A nanobody against fluoroacetyl-CoA thioesterase

The target is fluoroacetyl-CoA thioesterase from Bacteroidales.

Target sequence: MELNIPESLIYEIKQTVASEHTAKAYGSGLAEVYATPAMIALMENAAYKSIEEFLPEGYSSVGMEINMQHLKATLPGKEVKAISKVTDVDGRKVTFEIKVFENEELAGSATHRRFVINSQRFMEKLNS

Starting nanobody, numbered sequentially along the chain: QVQLQESGGGLVQAGGSLRLSCAASGRTFSINIMGWFRKAPGKEREFVAAIHRDFDSPYYADSVKGRFAFSRDNAKNTVYLQMNSLKPEDTAVYYCVAGERGSYLLDPPKTYDYWGQGTQVTVSS

Backbone model:
């Protein structure tokens, strides 16, 4: 399968940290700060959305791996920005570099890989 | 407003090297992306390389990968283009470009809000 994903692609999304995004809400800790798994979800959301329009009809991507550092605690009410950059496209595998900022301060960074799937075929195989 | 000033162009023999510089001044805090385009006579403007402020790795056009190296000095609001193994087909006016927008494609000309005056690079055979 040959993908037409541009390697010039940078994608940006923002999120205001809410009470449901805290470690306490996620069950990943007791602190009322932005949860590491919530930041990971934002990172994956940026990556998946960045390439979605370049995939053939009926195709999407699923996460394969993420290697992430949570570098700064963020309180509810603060805005964070996730930026993803495609760094490699190899068949159905797409590799990203992702950074999350609170204002101009780096709050997290990751490398991430997604695998492009035909959505129907993927689900049929799992349900068989 | 942002002003972009290129320098470092000139005449060089094939196989040679040149280093272009571009200094940004004015409201530079609003700049998210900086890059280089080039225009040869009779051709449309061609993307060369660009970088987003929040990443360290540039994106290059295929025609220059491995030969050109883009870098920046954030303290000086300056970007550089090291051009090695130059070929006659690299002859062009090179433009420094900068963009404020959250556009997610680095290579269309419309991504960039500011354009320098250009510097001539001529590669003789």
């Amino acid at each position: 399968m040959e993908l037409n994903i541009p390697e010039s692609l940078i994608y940006e999304i923002k999120q205001t940290v809410a009470s449901e995004h805290t470690a306490k809400a996620y069950g990943s800790g007791l602190a009322e700060v932005y949860a590491t798994p919530a930041m990971i979800a934002l990172m994956e959301n940026a990556a998946y959305k960045s390439i979605e329009e370049f995939l053939p009809e009926g195709y999407s991507s699923v996460g394969m791996e993420i290697n992430m550092q949570h570098l700064k605690a963020t309180l509810p009410g603060k805005e964070v920005k996730a930026i993803s950059k495609v760094t490699d496209v190899d068949g159905r595998k797409v590799t990203f570099e992702i950074k999350v900022f609170e204002n101009e301060e780096l709050a997290g960074s990751a490398t991430h890989r997604r695998f492009v799937i035909n959505s129907q075929r993927f689900m049929e195989k799992l349900n068989s | 407003q942002v002003q972009l000033q290129e320098s470092g162009g000139g005449l060089v023999q094939a196989g040679g090297s040149l280093r272009l510089s571009c200094a940004a001044s004015g409201r530079t805090f609003s700049i998210n992306i900086m890059g280089w385009f080039r225009k040869a006579p009779g051709k449309e403007r061609e993307f060369v390389a660009a970088i987003h402020r929040d990443f360290d790795s540039p994106y290059y056009a295929d025609s220059v990968k491995g030969r050109f190296a883009f870098s920046r000095d954030n303290a000086k609001n300056t970007v550089y283009l090291q051009m090695n193994s130059l070929k006659p087909e690299d002859t062009a006016v090179y433009y420094c470009v900068a963009g404020e927008r959250g556009s997610y494609l680095l290579d269309p000309p419309k991504t960039y809000d500011y354009w320098g005056q250009g510097t001539q690079v001529t590669v003789s055979s």

All structures and outcomes here are computed predictions, with no laboratory measurement behind them.

The first step makes the replacement P108S in CDR3 of the starting design, which serves as the initial reference. The proline has no steady contact with the target. Should P108S be adopted, the target is predicted to be held more tightly. The serine makes no lasting contact either, but binder S103 now rests against target Y11. Removing the rigid proline may let the loop settle differently. This variant becomes the reference.

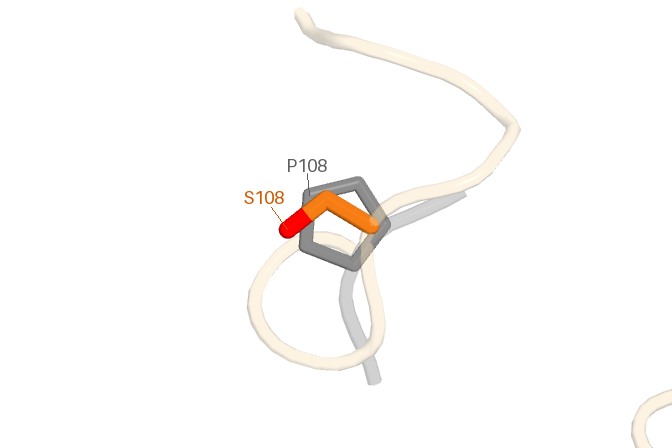
P108S, with the old side chain gray and the new one orange; target residues, blue in these close-ups, are here too distant to be drawn. In every panel, a dashed line is a polar contact in that particular model; the text follows the consensus of the predictions, so the two can differ.

The next replacement is D107S, in CDR3, where the aspartate lies against target S8 and forms a hydrogen bond with it. Here D107S lowers predicted binding. The variant cannot be placed on the target with confidence, so its contacts are unknown. Serine can also form hydrogen bonds, but it may lack the reach or charge this site needs. The reference keeps D107.

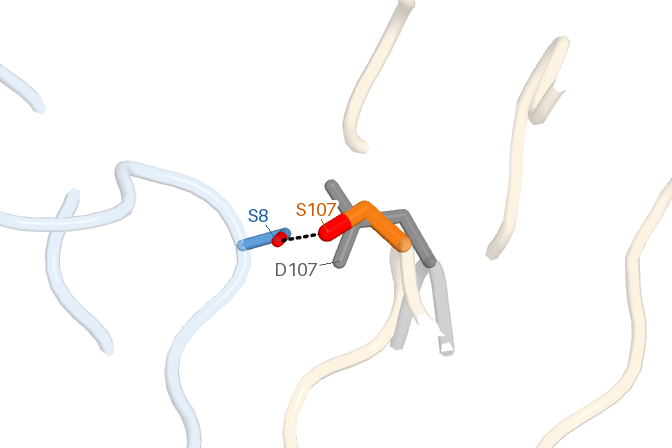
D107S beside target S8.

The third step combines I31L in CDR1, D54L in CDR2 and L106E in CDR3. Binder I31 has no stable contact. Binder D54 touches target I83 and F101 and has a backbone hydrogen bond to target K99, while binder L106 lies on target S8 and I10, bonding backbone to backbone with the former. Once these replacements are made, the binder is expected to grip the target more tightly than the reference does.

Binder L31 stays out of contact, L54 retains only target F101, and E106 preserves the contacts of its predecessor. Leucine plausibly suits an aromatic neighbour better than a charged aspartate does, but no single replacement can be given the credit. All three are carried forward.

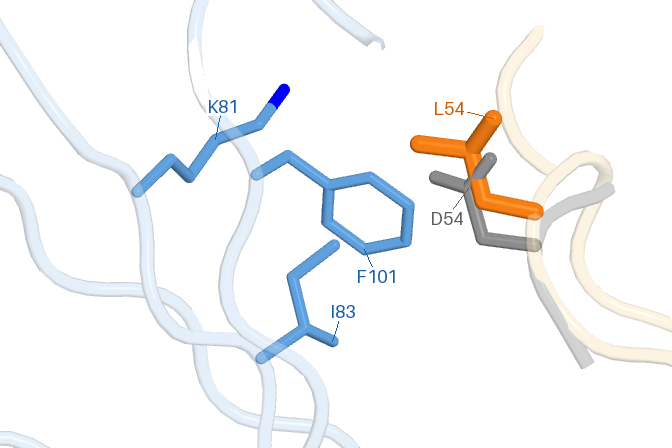
D54L with target K81, I83 and F101.

S57G removes the side chain of a CDR2 serine that has two hydrogen bonds to target K85, one involving the backbone. The predicted consequence for complex formation is a large loss. No reliable bound arrangement emerges. Glycine gives up the hydroxyl group and makes the backbone more flexible, and either change could unsettle the loop. The reference is unchanged.

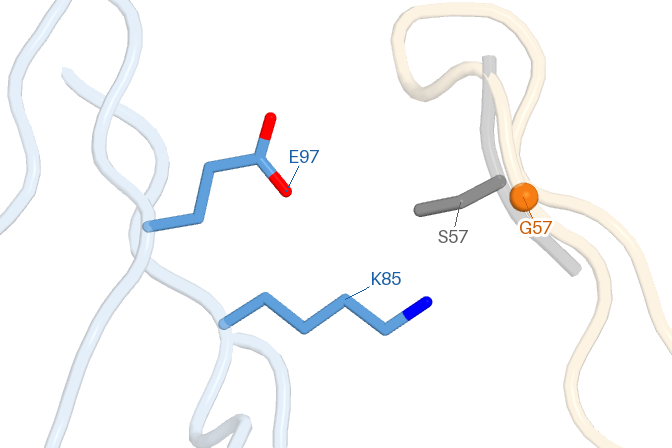
S57G with target K85 and E97.

The fifth step joins S57A and Y59P in CDR2 with Y104Q in CDR3. The serine bonds to target K85, binder Y59 lies across target E7 and S8, and binder Y104 touches target I10 and pairs with its backbone. Should this set be adopted, the target is predicted to be held far more weakly. The modelled complex is too uncertain to supply contacts. Two aromatic rings and the serine hydroxyl disappear together while a proline constrains the backbone, so the cause cannot be assigned. None is kept.

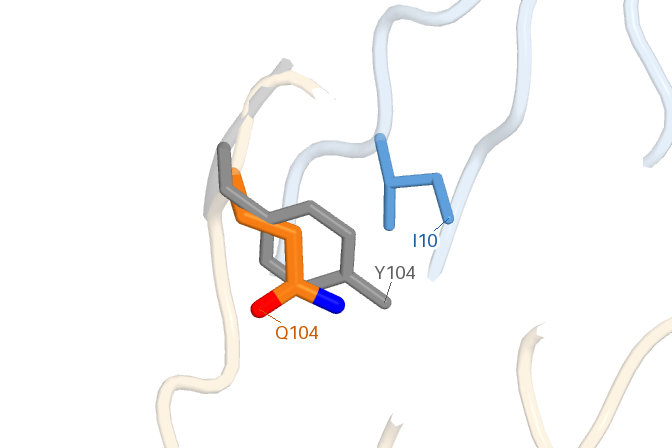
Y104Q beside target I10.

L105P replaces a CDR3 leucine that nestles against target P6 and L9. Here the replacement sharply lowers predicted binding, and the binder finds no dependable position on the target. Proline probably cannot cover this nonpolar patch as leucine does. It may also distort a stretch in which both neighbours, binder Y104 and E106, bond to the target's backbone. The leucine stays.

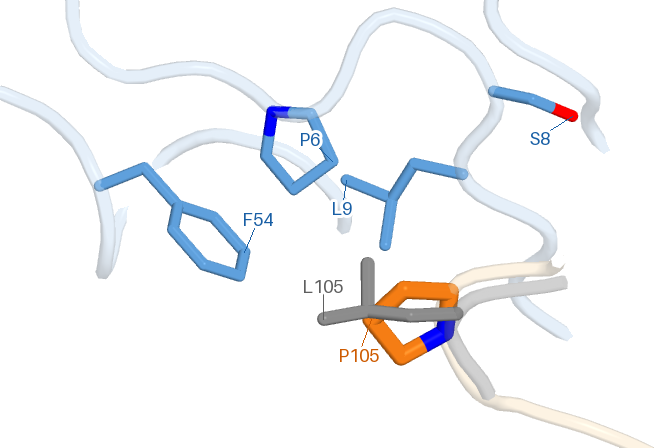
L105P with target P6, S8, L9 and F54.

The seventh step makes Y59L alone, exchanging the CDR2 tyrosine that covers target E7 and S8. Once Y59L is made, the binder is expected to grip more loosely than the reference does. The leucine reaches target S8 but not E7, and binder S57 loses a hydrogen bond to target K85. The broad tyrosine ring seems to span more of this surface and may help hold the nearby serine in place. Y59 is retained.

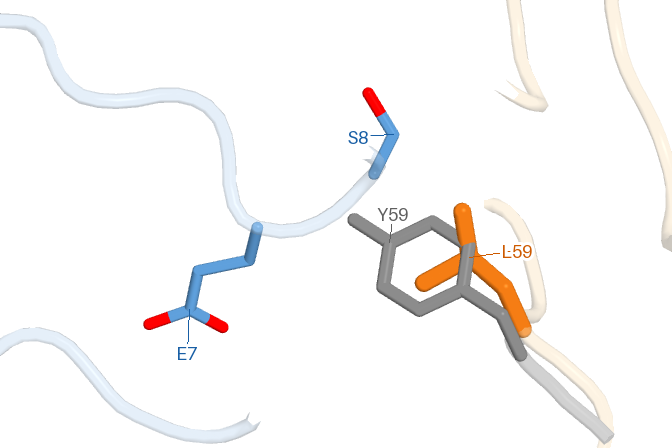
Y59L with target E7 and S8.

P58K changes a CDR2 proline that only grazes target K85. Its computed effect on complex formation is a large loss, with no trustworthy structure to inspect. The proline may matter for the shape of the loop, and a lysine could also be repelled by target K85. The replacement is set aside.

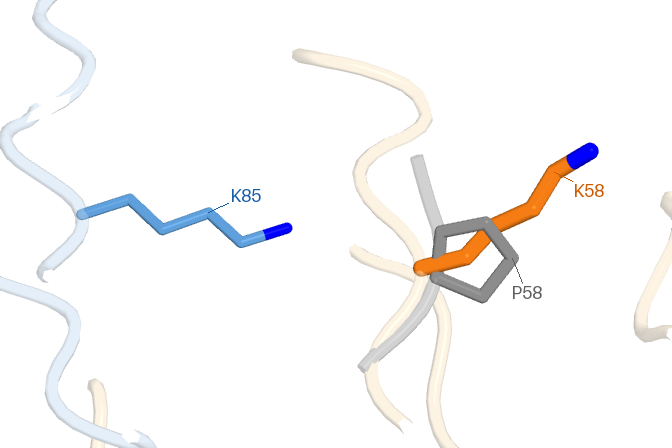
P58K near target K85, with the variant laid onto the earlier design's pose.

The ninth step is R53Q, at a CDR2 arginine that forms a salt bridge with target E104. Should R53Q be adopted, the target is predicted to be held much more weakly. The glutamine makes no steady contact. It is polar but neutral, which suggests that the charge pairing is what counts at this position. The reference keeps its arginine.

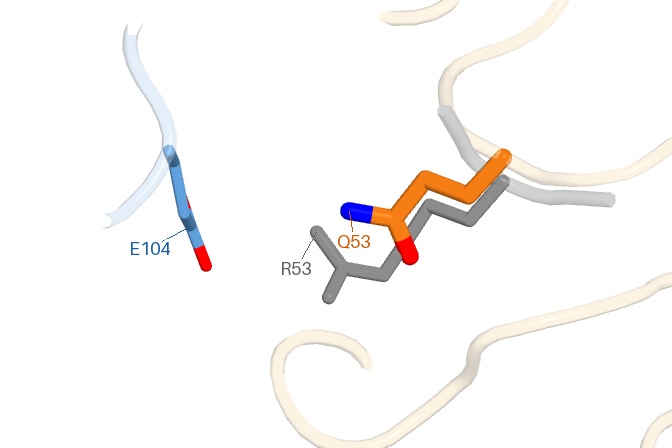
R53Q beside target E104.

I33A in CDR1 and K110E in CDR3 come together in the tenth step. Neither original residue has a lasting contact with the target. Here the pair greatly raises predicted binding. Neither new residue makes a lasting contact, so the contacts do not explain the result. A smaller side chain at binder position 33 might let the loops sit differently, and the charge reversal at 110 might alter longer-range electrostatics, but their contributions are not separated. Both enter the reference.

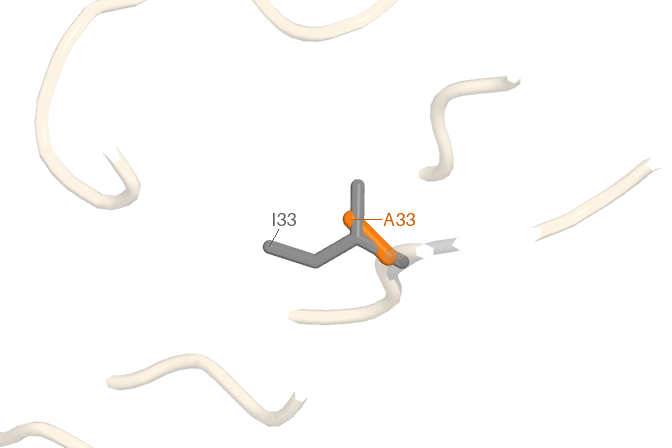
I33A, with no target residue near enough to be drawn.

R53K returns to the CDR2 arginine paired with target E104. Once R53K is made, the binder is expected to grip about as tightly as the reference does. Lysine preserves the salt bridge. Taken with the glutamine variant, this suggests that the position needs a positive charge on a long side chain, which either basic residue can supply. The reference stays as it is, with R53.

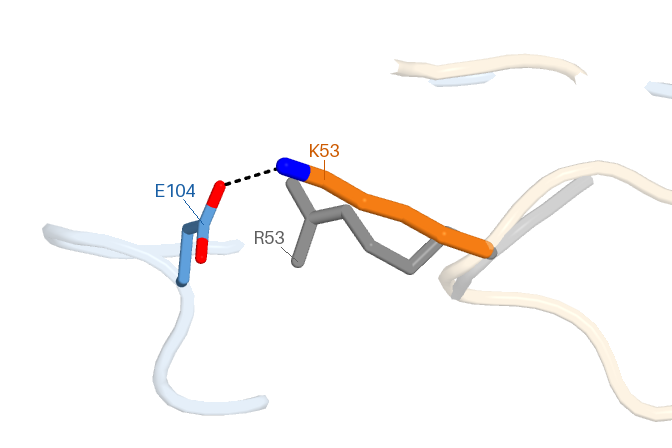
R53K beside target E104.

The twelfth step makes L54T, F55L and Y59N, all in CDR2. Binder L54 touches target F101 and has a backbone hydrogen bond to target K99. Binder F55 sits among target I83, K85, E97 and K99, and binder Y59 covers target E7 and S8. For complex formation, the predicted result is a large loss.

The threonine still touches target F101 but lacks the hydrogen bond, the new leucine misses target E97, and the asparagine merely brushes target E7, S8 and K85. Binder E106 also loses its packing against target S8. Three smaller side chains probably leave the interface less well filled, though the share of each is unknown. The set is dropped.

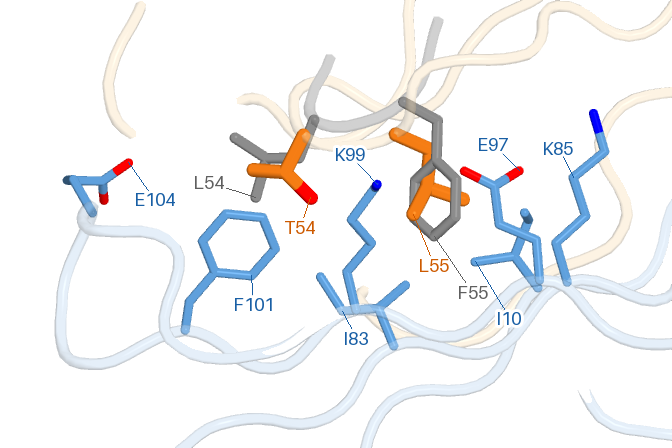
F55L and L54T with target I10, I83, K85, E97, K99, F101 and E104.

Another CDR2 combination follows: F55I, D56G and Y59E. The phenylalanine contacts target I83, K85, E97 and K99, the aspartate just reaches target K99, and the tyrosine rests on target E7 and S8. Should these replacements be adopted, the target is predicted to be held far more weakly. No convincing bound structure is obtained. The loss of two rings, a more flexible backbone and a negative charge near target E7 are all possible causes. The reference is unchanged.

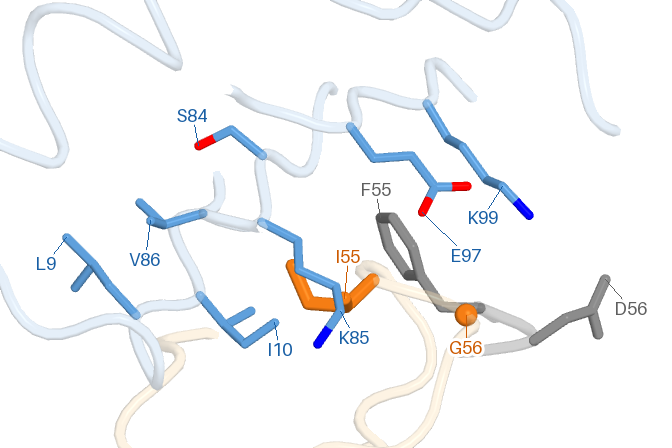
F55I and D56G laid onto the earlier design's pose, among target residues including I10, K85, E97 and K99.

G102E adds a side chain to a CDR3 glycine that lightly touches target I10, Y11 and E12. Here G102E keeps predicted binding about steady. The glutamate forms a salt bridge with target K14, but it also lies against the like charge of target E12. Attraction and repulsion may roughly cancel, so a new salt bridge has to be judged together with its surroundings. G102 remains in the reference.

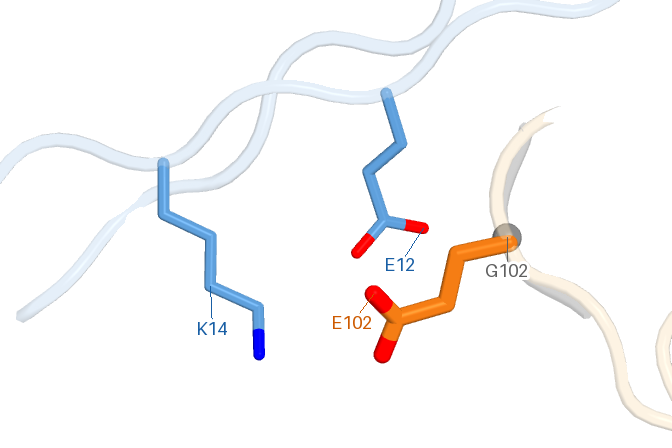
G102E with target E12 and K14.

The fifteenth step is E106Y, in CDR3. In the current reference, this glutamate touches target S8 and I10, pairs with the backbone of target S8, and also forms a salt bridge with target K85. Once E106Y is made, the binder is expected to grip far more loosely than the reference does. Tyrosine keeps the packing and the backbone bond but cannot form the salt bridge. The missing charge is the likeliest cause, although the added bulk may contribute. E106 is kept.

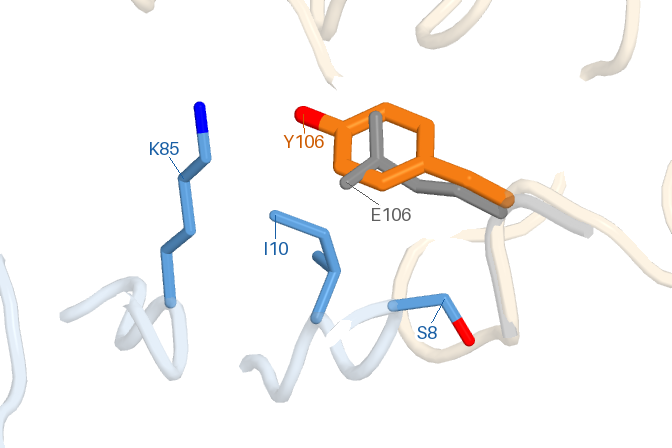
E106Y with target S8, I10 and K85.

L54Y in CDR2 is next paired with E106L in CDR3. The leucine touches target F101 and has a backbone bond to target K99, while the glutamate engages target S8, I10 and K85. The computed consequence for complex formation is a loss.

Binder Y54 keeps the backbone bond, lies against target K81, I83, F101 and E104, and adds hydrogen bonds to target K81 and E104. Binder F55 gains a contact with target I10. Binder L106 holds on to target S8 and I10 but gives up the salt bridge. As with E106Y, the lost charge pair may be responsible, here outweighing the added contacts, but L54Y is not tested alone. Neither replacement is carried forward.

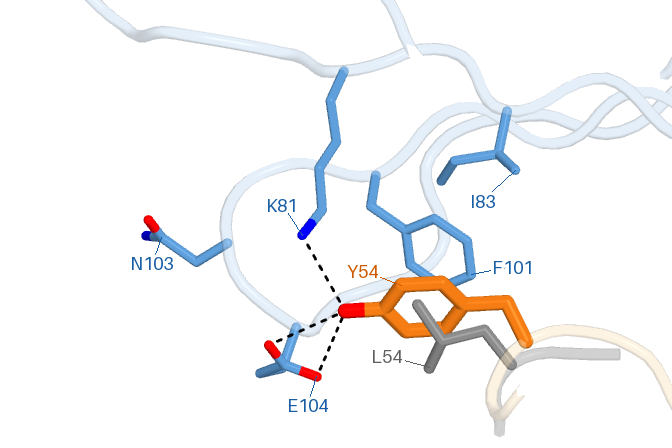
L54Y with target K81, I83, F101, N103 and E104.

The seventeenth step combines Y59F in CDR2 with G102P and L105F in CDR3. The tyrosine covers target E7 and S8, the glycine skims target I10, Y11 and E12, and the leucine rests on target P6 and L9. Should all three be adopted, the target is predicted to be held much more weakly.

Binder F59 keeps the tyrosine's contacts, P102 meets target E12, and binder F105 reaches target F54 as well as P6 and L9. Elsewhere, binder L54 loses its backbone hydrogen bond to target K99. The local contacts do not account for so large a loss, though the rigid proline or the bulkier ring at 105 might shift how the binder sits. The reference stands.

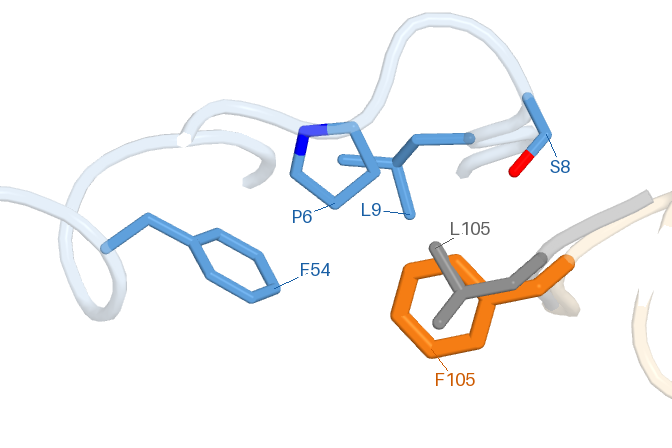
L105F with target P6, S8, L9 and F54.

G102R and Y104H are made together in CDR3. The glycine has only glancing contact with target I10, Y11 and E12, and the tyrosine lies on target I10 and bonds to its backbone. Here the pair lowers predicted binding. Histidine keeps both interactions with target I10. The arginine touches target E12 but comes close to the like charge of target K14, and binder E106 loses its packing on target S8. Either charge at binder position 102 thus seems to meet a repelling neighbour, although the smaller ring at 104 could equally be the cause. Neither replacement is kept.

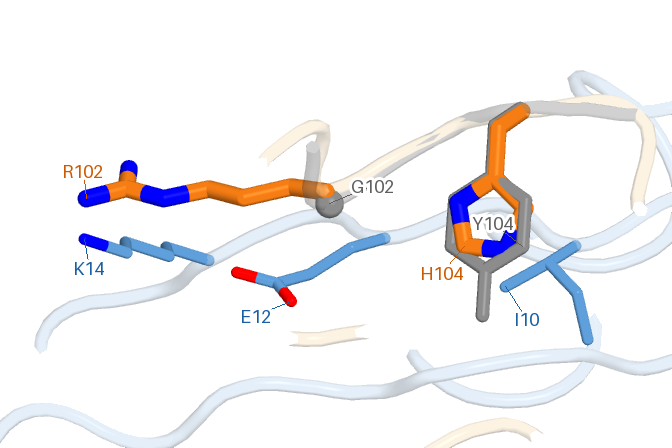
Y104H and G102R with target I10, E12 and K14.

The best design overall is the reference established in the tenth step, which carries I31L, I33A, D54L, L106E, P108S and K110E. It is predicted to bind far better than the starting nanobody, and its interface is modelled with confidence.

Final sequence: QVQLQESGGGLVQAGGSLRLSCAASGRTFSLNAMGWFRKAPGKEREFVAAIHRLFDSPYYADSVKGRFAFSRDNAKNTVYLQMNSLKPEDTAVYYCVAGERGSYLEDSPETYDYWGQGTQVTVSS

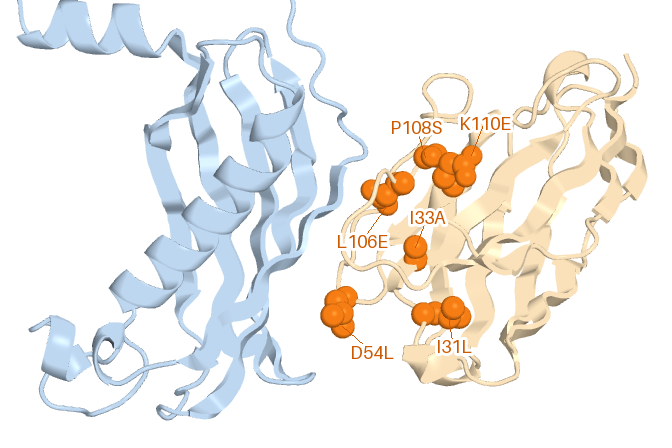
The whole final complex, with the target pale blue, the binder pale orange and the side chains that differ from the start as orange spheres.

Against this target, the predictions favor an interface carried by CDR2 and CDR3. In CDR2, they favor arginine or lysine at 53 to pair with target E104, serine at 57, proline at 58, and tyrosine at 59 to span target E7 and S8. The serine bonds to target K85 in earlier designs and to target E97 in the final one. Binder L54 against target F101, and binder F55 among target I83, K85, E97 and K99, supply nonpolar packing, although both positions are varied only in combinations.

In CDR3, the predictions favor backbone pairing of binder positions 104 and 106 with target I10 and S8, respectively. The preferred side chains are leucine at 105 for target P6 and L9, glutamate at 106 for target K85, aspartate at 107 for target S8 and, less certainly, tyrosine at 104. Glycine suffices at 102, where the facing target charges are mixed. Away from direct contact, serine is favored at binder position 108, as is the pair A33 and E110.

The changes to avoid, on these predictions, are removing the charge at binder position 53 or 106, shrinking the side chains at 57, 59 or 107, putting proline at 105, and exchanging the proline at 58 for lysine. Added contacts bring no predicted gain in the variants that also give up a salt bridge or a backbone hydrogen bond.